Single swaps in an 84-residue minibinder against pyridoxamine 5'-phosphate oxidase

The most distinctive residue of this site is a tryptophan, a broad greasy surface on the target with lysines and glutamates close by. The target is pyridoxamine 5'-phosphate oxidase from Gammaproteobacteria, an enzyme of vitamin B6 metabolism; the chain used here may be only one domain of it. Every structure and ranking below is a prediction model's reading of the interface, not a laboratory measurement.

Target sequence: MPKRMSISERESFLSEVQVGIVGIDEKKRSPRIVPLWYSFDPNIGITIIVKESSKKLKLLKLAMRFSICVQKATLPYKHVSVQGPIVDIRPCDDLIDLSKMVYRYMGDVAGTEYLNERSPEKSVVLVMKPEKWITADYT

Starting minibinder sequence: MSASANQGFEDTKRKILQTIDQMRKADEPSAQAIKNLQDLYDKVDAAQEAAATGASGANEAEQQETADRLGRRLPYELIADMYM

Computed backbone of the complex, before any changes:
Amino acid sequence: MPKRMSISERESFLSEVQVGIVGIDEKKRSPRIVPLWYSFDPNIGITIIVKESSKKLKLLKLAMRFSICVQKATLPYKHVSVQGPIVDIRPCDDLIDLSKMVYRYMGDVAGTEYLNERSPEKSVVLVMKPEKWITADYT
Amino acid sequence: MSASANQGFEDTKRKILQTIDQMRKADEPSAQAIKNLQDLYDKVDAAQEAAATGASGANEAEQQETADRLGRRLPYELIADMYM
Repeated sequence: MPKRMSISERESFLSEVQVGIVGIDEKKRSPRIVPLWYSFDPNIGITIIVKESSKKLKLLKLAMRFSICVQKATLPYKHVSVQGPIVDIRPCDDLIDLSKMVYRYMGDVAGTEYLNERSPEKSVVLVMKPEKWITADYT
Repeated sequence: MSASANQGFEDTKRKILQTIDQMRKADEPSAQAIKNLQDLYDKVDAAQEAAATGASGANEAEQQETADRLGRRLPYELIADMYM
């Protein structure tokens, strides 16, 4: 029987390094579903970084909210879904915002090389304030 | 230039061209991602020429490191396209 996670359990699970599946409203169609890197801080919310020229950004700005689902695909199964309004949209700073996300997913060595070698692109930071949670822990 | 480094540069250039071709056929092609890969191709080609002519001044180990590092940039461009 799956258990509902406590606040600390769901926050710990979101802090693990996992790709988030993000749902973005698309008025005349089912939500667009995309994989994204994300970060979580309980005092800030859920942060994503998307390219400035992307269709994702256009849809996000129109919806001003998104959903994200994160799962453990091996036993014991777990998932956390959370949705809420976007409360901050700002240009991505490569040294502050991008570097933290890169180090989270790639680690220090590969992340440093990526940051030094990648093609620069304008990106946008969006922060969502968690509003509604759905959790399951099959431990 | 070492044969191993030269093969690394050639393999990377071939993979970049293949990736560009596949991206042009994608459901939602990204002009910026394709341009980034075209720029990467040019950088790999220039580094290969510098190594071949001795203009870089790099020994064989440094040539191999450059080839390996530039080869890793292809997946870096794909990561940005996939997850951001």

The tryptophan is the target's W37, with V19, P35, L36 and I49 as greasy neighbors. Beside it lie the basic residues K51 and K56, and a helix carrying M106, E113, Y114 and E117. The binder covers this surface mainly with its third helix. Y83 and I79 sit on W37, Y76 reaches M106, E113 and Y114, and R69 and R72 form salt bridges with E117 and E113. Its second helix adds Q32 and N36 near the target's E121. Each mutant below carries one swap in the best design so far, and the swap is kept only if the mutant ranks higher.

The first swap is E77→Y, in the binder's third helix. E77 hydrogen-bonds to the target's S119, through both its side chain and its backbone. The mutant is expected to be a far weaker binder. Y77 has no reliably predicted position, so its new contacts cannot be read. Tyrosine is bulkier and uncharged, and probably cannot replace the small, polar contact that glutamate makes.

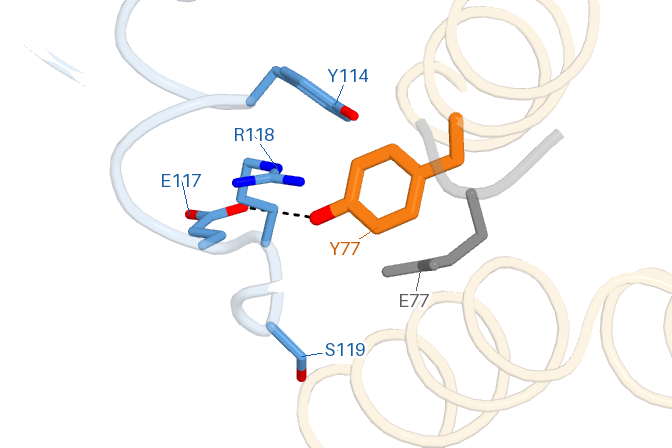
Close-up of E77→Y, with the old side chain in gray, the new one in orange and the target's Y114, E117, R118 and S119 in blue. Here and below, any dashes link polar atoms that lie close in one sampled model; the description keeps to bonds found in a majority of the models.

Next comes I79→V, also in the third helix, where I79 rests against the target's W37. This mutant ranks level with the best design so far, which stays unchanged. V79 still lies against W37. Valine is slightly smaller but just as greasy, which likely explains the tie.

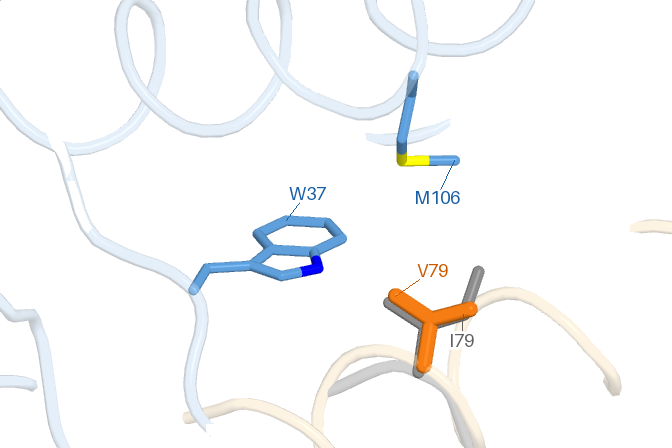
Close-up of I79→V, with the target's W37 and M106.

The swap Q32→N falls in the second helix, where Q32 lies against the target's E121. The mutant is predicted to bind about as well as before, so Q32 stays. N32 hydrogen-bonds to the target's S53 and E121, and the binder's M84 gains contact with I49, but the binder's E65 now comes near the target's E113. Those two negative charges should repel, which may offset the gains.

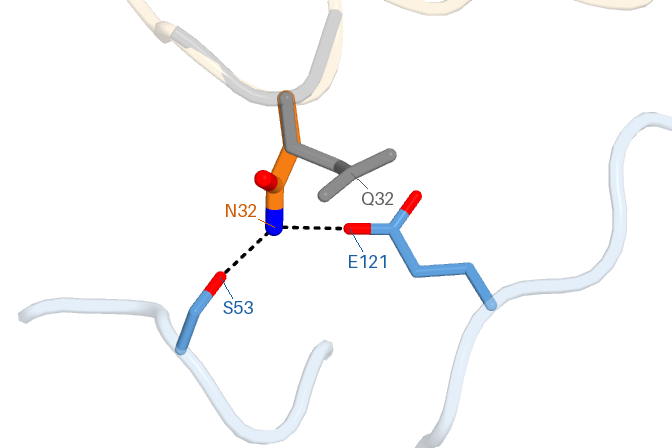
Close-up of Q32→N, with the target's S53 and E121.

At the end of the third helix, Y83→I replaces a tyrosine that covers the target's V19, P35 and W37 and pairs backbone to backbone with W37. The mutant ranks lower. I83 keeps the backbone pairing and some contact with W37, but loses V19 and P35, and the binder's M84 also comes away from W37. Isoleucine is greasy but has no aromatic ring, so it probably covers this surface less well.

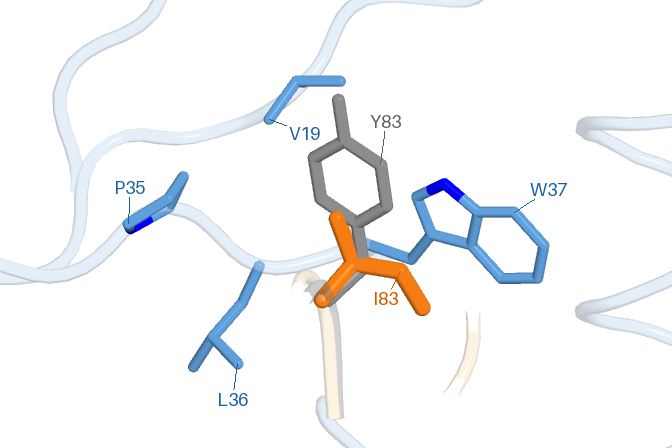
Close-up of Y83→I, with the target's V19, P35, L36 and W37.

Position 32 is swapped again, this time Q32→K, with the same starting contact to the target's E121. No real change is expected in binding, and Q32 is retained. K32 still lies against E121, but no salt bridge is predicted despite the opposite charges. That missing pairing may be why the added charge brings no benefit.

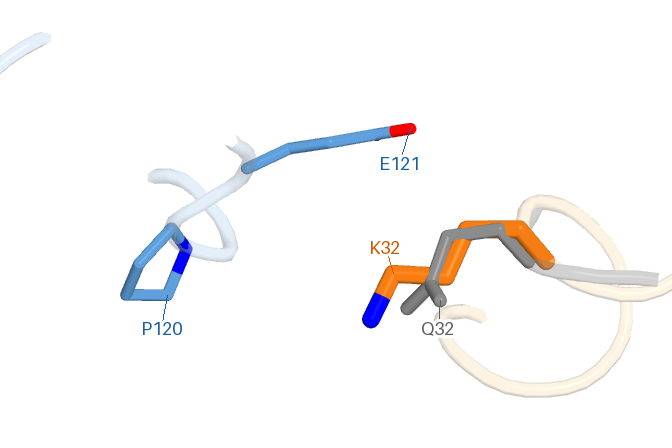
Close-up of Q32→K, with the target's P120 and E121.

G71→A is in the third helix, at a position with no steady contact to the target. This mutant is expected to be a stronger binder and becomes the best design so far. A71 does not touch the target either. Elsewhere, the binder's A80 now meets the target's Y114, Y83 reaches L36 and M84 reaches I49. Alanine generally favors helix more than glycine does, so a steadier helix is a plausible cause, though the contacts do not prove it.

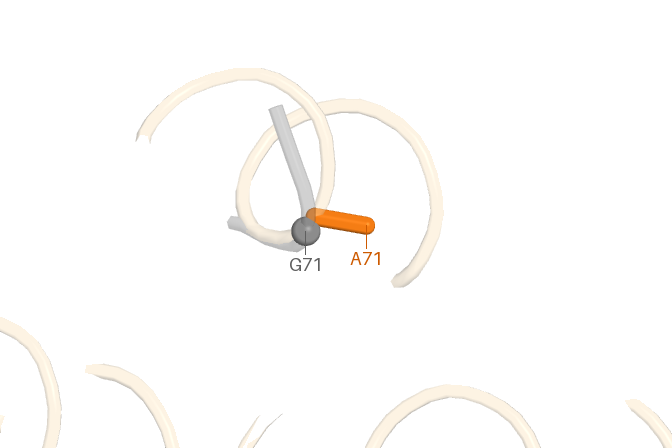
Close-up of G71→A, with no target residue close enough to be drawn.

With A71 in place, D81→E lengthens an acidic side chain in the third helix that only grazes the target's K51 and K56. The mutant ranks about the same and is not carried forward. E81 forms a salt bridge with K51, and the binder's I79 gains Y114. In exchange, Q32 and N36 lose their contacts with the target's E121, and A80 loses Y114. The new charge pairing is probably balanced by those losses.

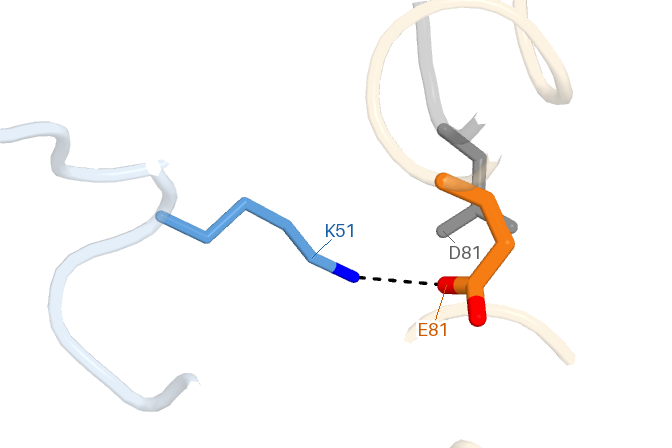
Close-up of D81→E, with the target's K51.

Y83→I is tried again, now alongside A71, where Y83 covers the target's V19, P35, L36 and W37. The mutant is again predicted to be a weaker binder. I83 keeps only W37, including the backbone pairing, while the binder's A80 loses Y114 and M84 loses W37. The absence of an aromatic ring remains the likeliest reason.

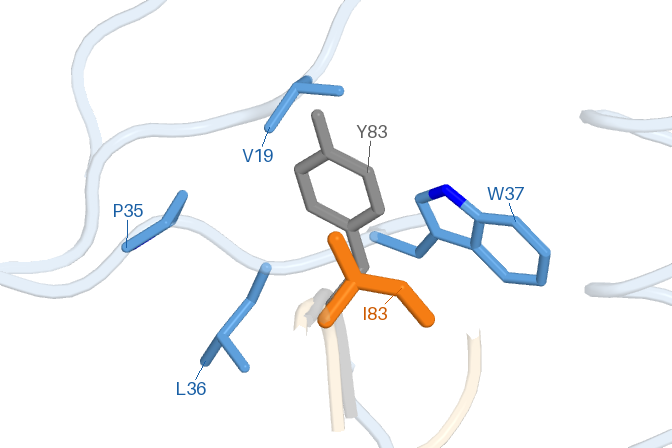
Close-up of Y83→I in the design carrying A71, with the target's V19, P35, L36 and W37.

R72→F changes a third-helix arginine that lies against the target's E113 and forms a salt bridge with it. The mutant ranks far lower. F72 makes no steady contact with the target, and the binder's A80 and Y83 lose Y114 and L36. Phenylalanine has no charge to offer E113, which is the simplest explanation.

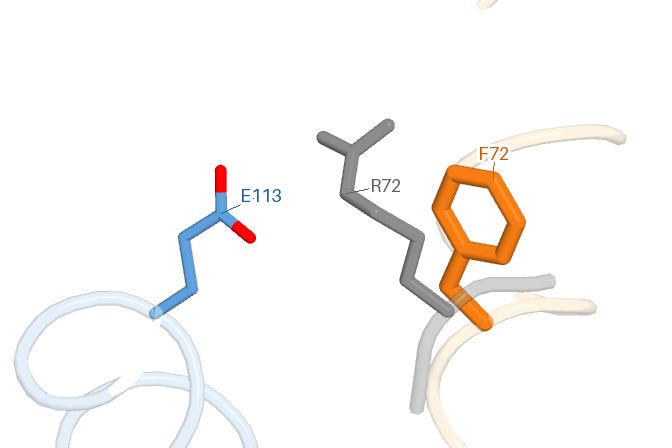
Close-up of R72→F, with the target's E113.

Y83→K puts a charged chain where the tyrosine covers V19, P35, L36 and W37 on the target. A much weaker binder is expected. K83 has no trustworthy predicted placement, so there are no new contacts to compare. A positive charge is probably a poor fit for so greasy a surface.

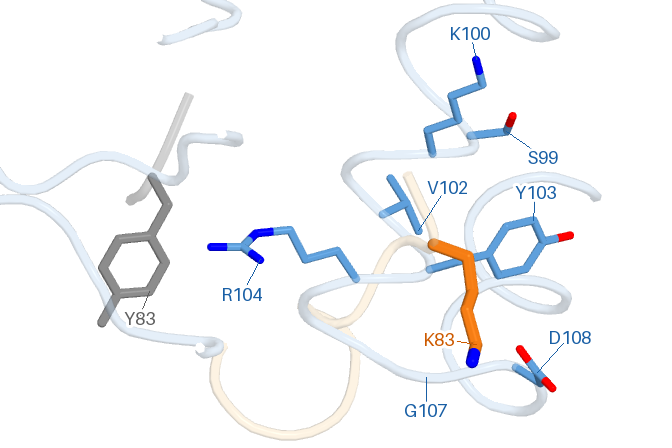
Close-up of Y83→K, laid onto the earlier design's pose, with the target's S99, K100, V102, Y103, R104, G107 and D108.

R69→V, in the third helix, replaces the arginine that forms a salt bridge with the target's E117. The predicted loss is large, and R69 stays. V69 has no steady contact with the target. Valine is both uncharged and much shorter than arginine, and either difference could be to blame.

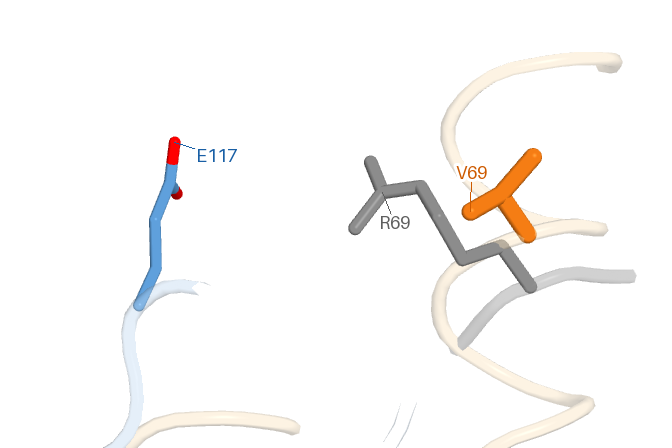
Close-up of R69→V, with the target's E117.

Y76→I is mid-helix in the same segment. Y76 touches the target's M106, A110, E113 and Y114, and hydrogen-bonds to E113. The mutant ranks lower. I76 keeps E113 and Y114 and adds R118, but loses M106, A110 and the hydrogen bond. The binder's I79 gains Y114, while A80 loses it and Y83 loses L36. Isoleucine has neither the ring nor the hydroxyl of tyrosine, which likely accounts for the drop.

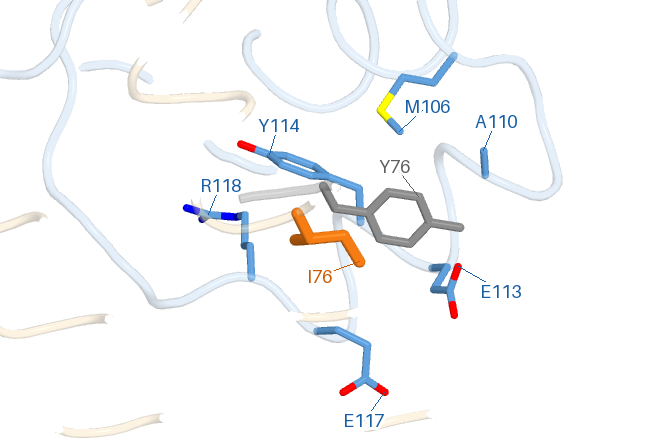
Close-up of Y76→I, with the target's M106, A110, E113, Y114, E117 and R118.

A80→V enlarges a small third-helix side chain that touches the target's Y114. The mutant ranks higher and is the new best design so far. V80 meets both W37 and Y114. The binder's K43 now hydrogen-bonds to the backbone of the target's E117, and M84 pairs backbone to backbone with K51. Valine's extra greasy surface suits the two aromatic neighbors and probably helps.

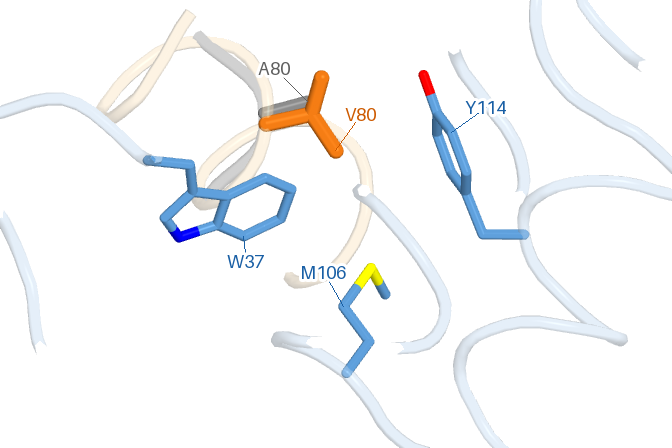
Close-up of A80→V, with the target's W37, M106 and Y114.

L70→H, tried with both A71 and V80 present, alters a third-helix residue that only skims the target's E117. The mutant is expected to bind far less well. H70 skims E117 just as before, while the binder's K43 loses its hydrogen bond to E117 and I79 loses M106. These changes seem too small for so large a drop. Histidine is more polar than leucine and may disturb the binder's own packing, but the contacts cannot show this.

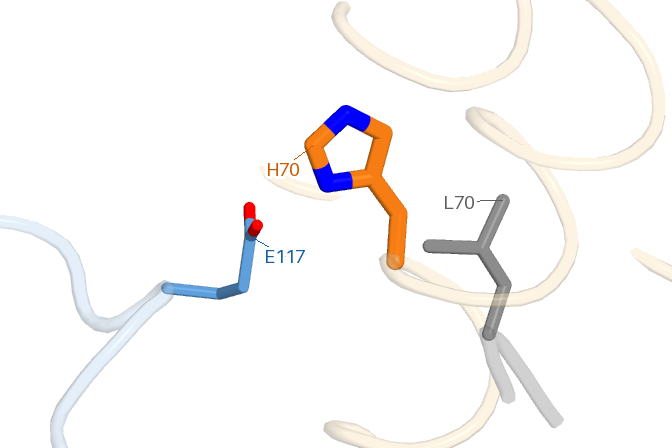
Close-up of L70→H, with the target's E117.

Q38→E adds a negative charge in the second helix, at a residue with no steady contact to the target. The ranking is essentially unchanged, and Q38 remains. E38 makes no steady contact either, so its charge probably has little to act on.

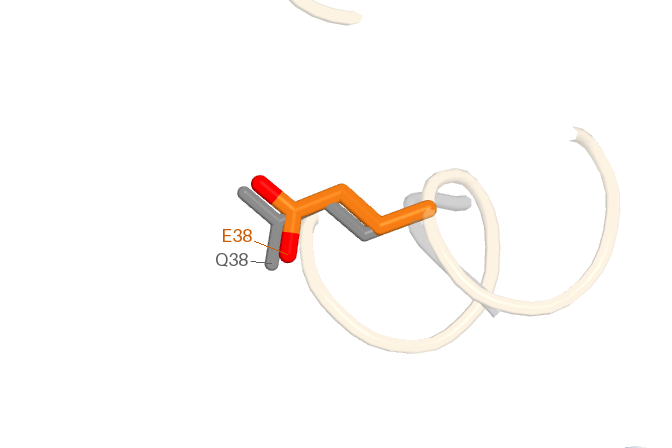
Close-up of Q38→E, with no target residue close enough to be drawn.

R69→M returns to the arginine that forms a salt bridge with the target's E117. This mutant is predicted to bind about as well as the best design so far, and R69 is kept. M69 gives up the salt bridge and only grazes E113. Methionine is uncharged like valine but longer, so length may matter here as well as charge. The valine swap was made before V80 was present, however, so the comparison is not exact.

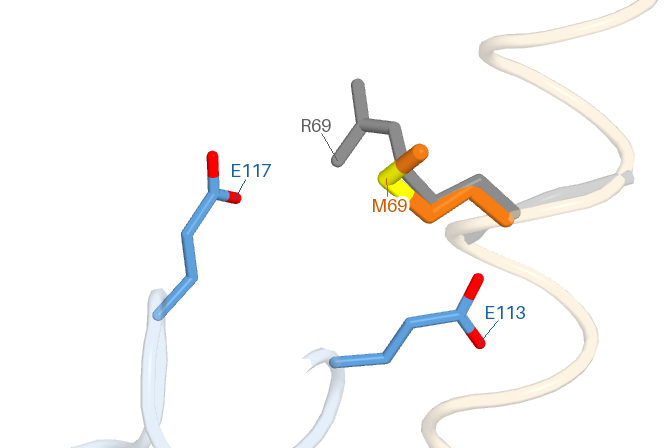
Close-up of R69→M, with the target's E113 and E117.

Y83→L offers another greasy, ringless side chain in place of the tyrosine over V19, P35, L36 and W37. The mutant is expected to be a weaker binder. L83 keeps V19, P35, W37 and the backbone pairing, and loses only L36. The binder's R73 gains a salt bridge with E117 but gives up its contacts with E113 and Y114. Even with most of the greasy contact preserved, the missing ring probably costs something.

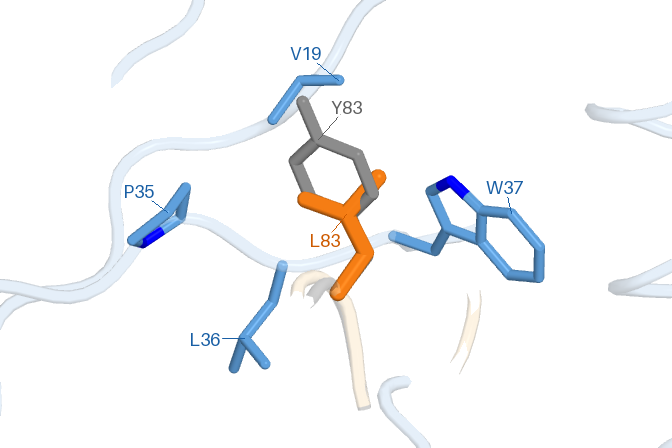
Close-up of Y83→L, with the target's V19, P35, L36 and W37.

I79→V is repeated with A71 and V80 in place, where I79 touches the target's W37 and M106. The mutant ranks level, and I79 stays. V79 keeps both contacts, as expected for a side chain of similar size and greasiness.

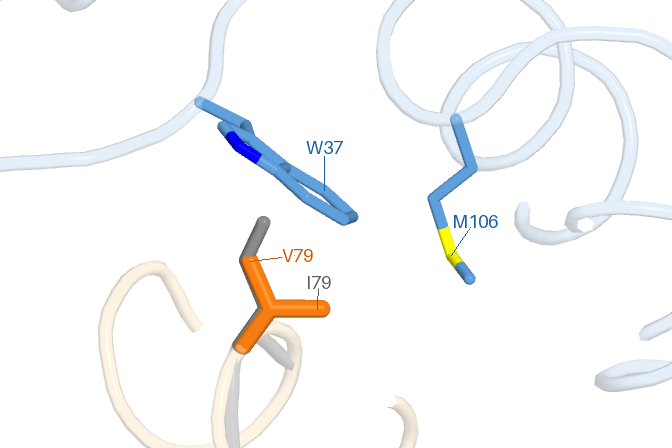
Close-up of I79→V in the design carrying A71 and V80, with the target's W37 and M106.

The overall best is the starting minibinder with two swaps, G71→A and A80→V. It ranks higher than the start, and its interface is predicted with confidence.

Final minibinder sequence: MSASANQGFEDTKRKILQTIDQMRKADEPSAQAIKNLQDLYDKVDAAQEAAATGASGANEAEQQETADRLARRLPYELIVDMYM

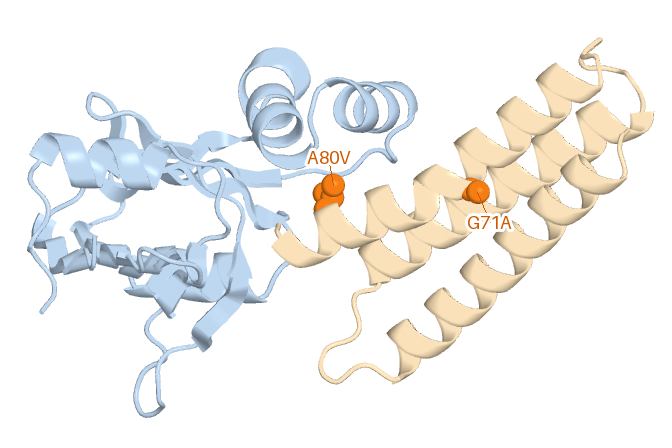
The whole final complex, with the target in pale blue, the binder in pale orange and the side chains that differ from the start as orange spheres.

The predictions favor a binder helix that places an aromatic side chain over W37 and its greasy neighbors. At position 83, tyrosine outranks isoleucine, leucine and, by a wide margin, lysine. Tyrosine is also favored over isoleucine at 76, where it meets M106, A110, E113 and Y114. Position 79 needs a modest greasy side chain, and isoleucine and valine serve equally. At 80, valine is favored over alanine beside W37 and Y114.

The target's acidic helix calls for a positive charge at 72, facing E113; phenylalanine there is strongly disfavored. At 69, arginine pairs with E117, but methionine ranks level, so the charge may not be essential, while short valine is best avoided. At 77, glutamate suits S119 and tyrosine does not. Position 81 can hold either acid near K51.

Away from direct contact, alanine is favored over glycine at 71 and leucine strongly over histidine at 70, for reasons the contacts do not settle. Positions 32 and 38 tolerate the changes tried. E28, N36, K43, R73 and M84 also touch the target in the final model, but none has been swapped, so their importance remains open.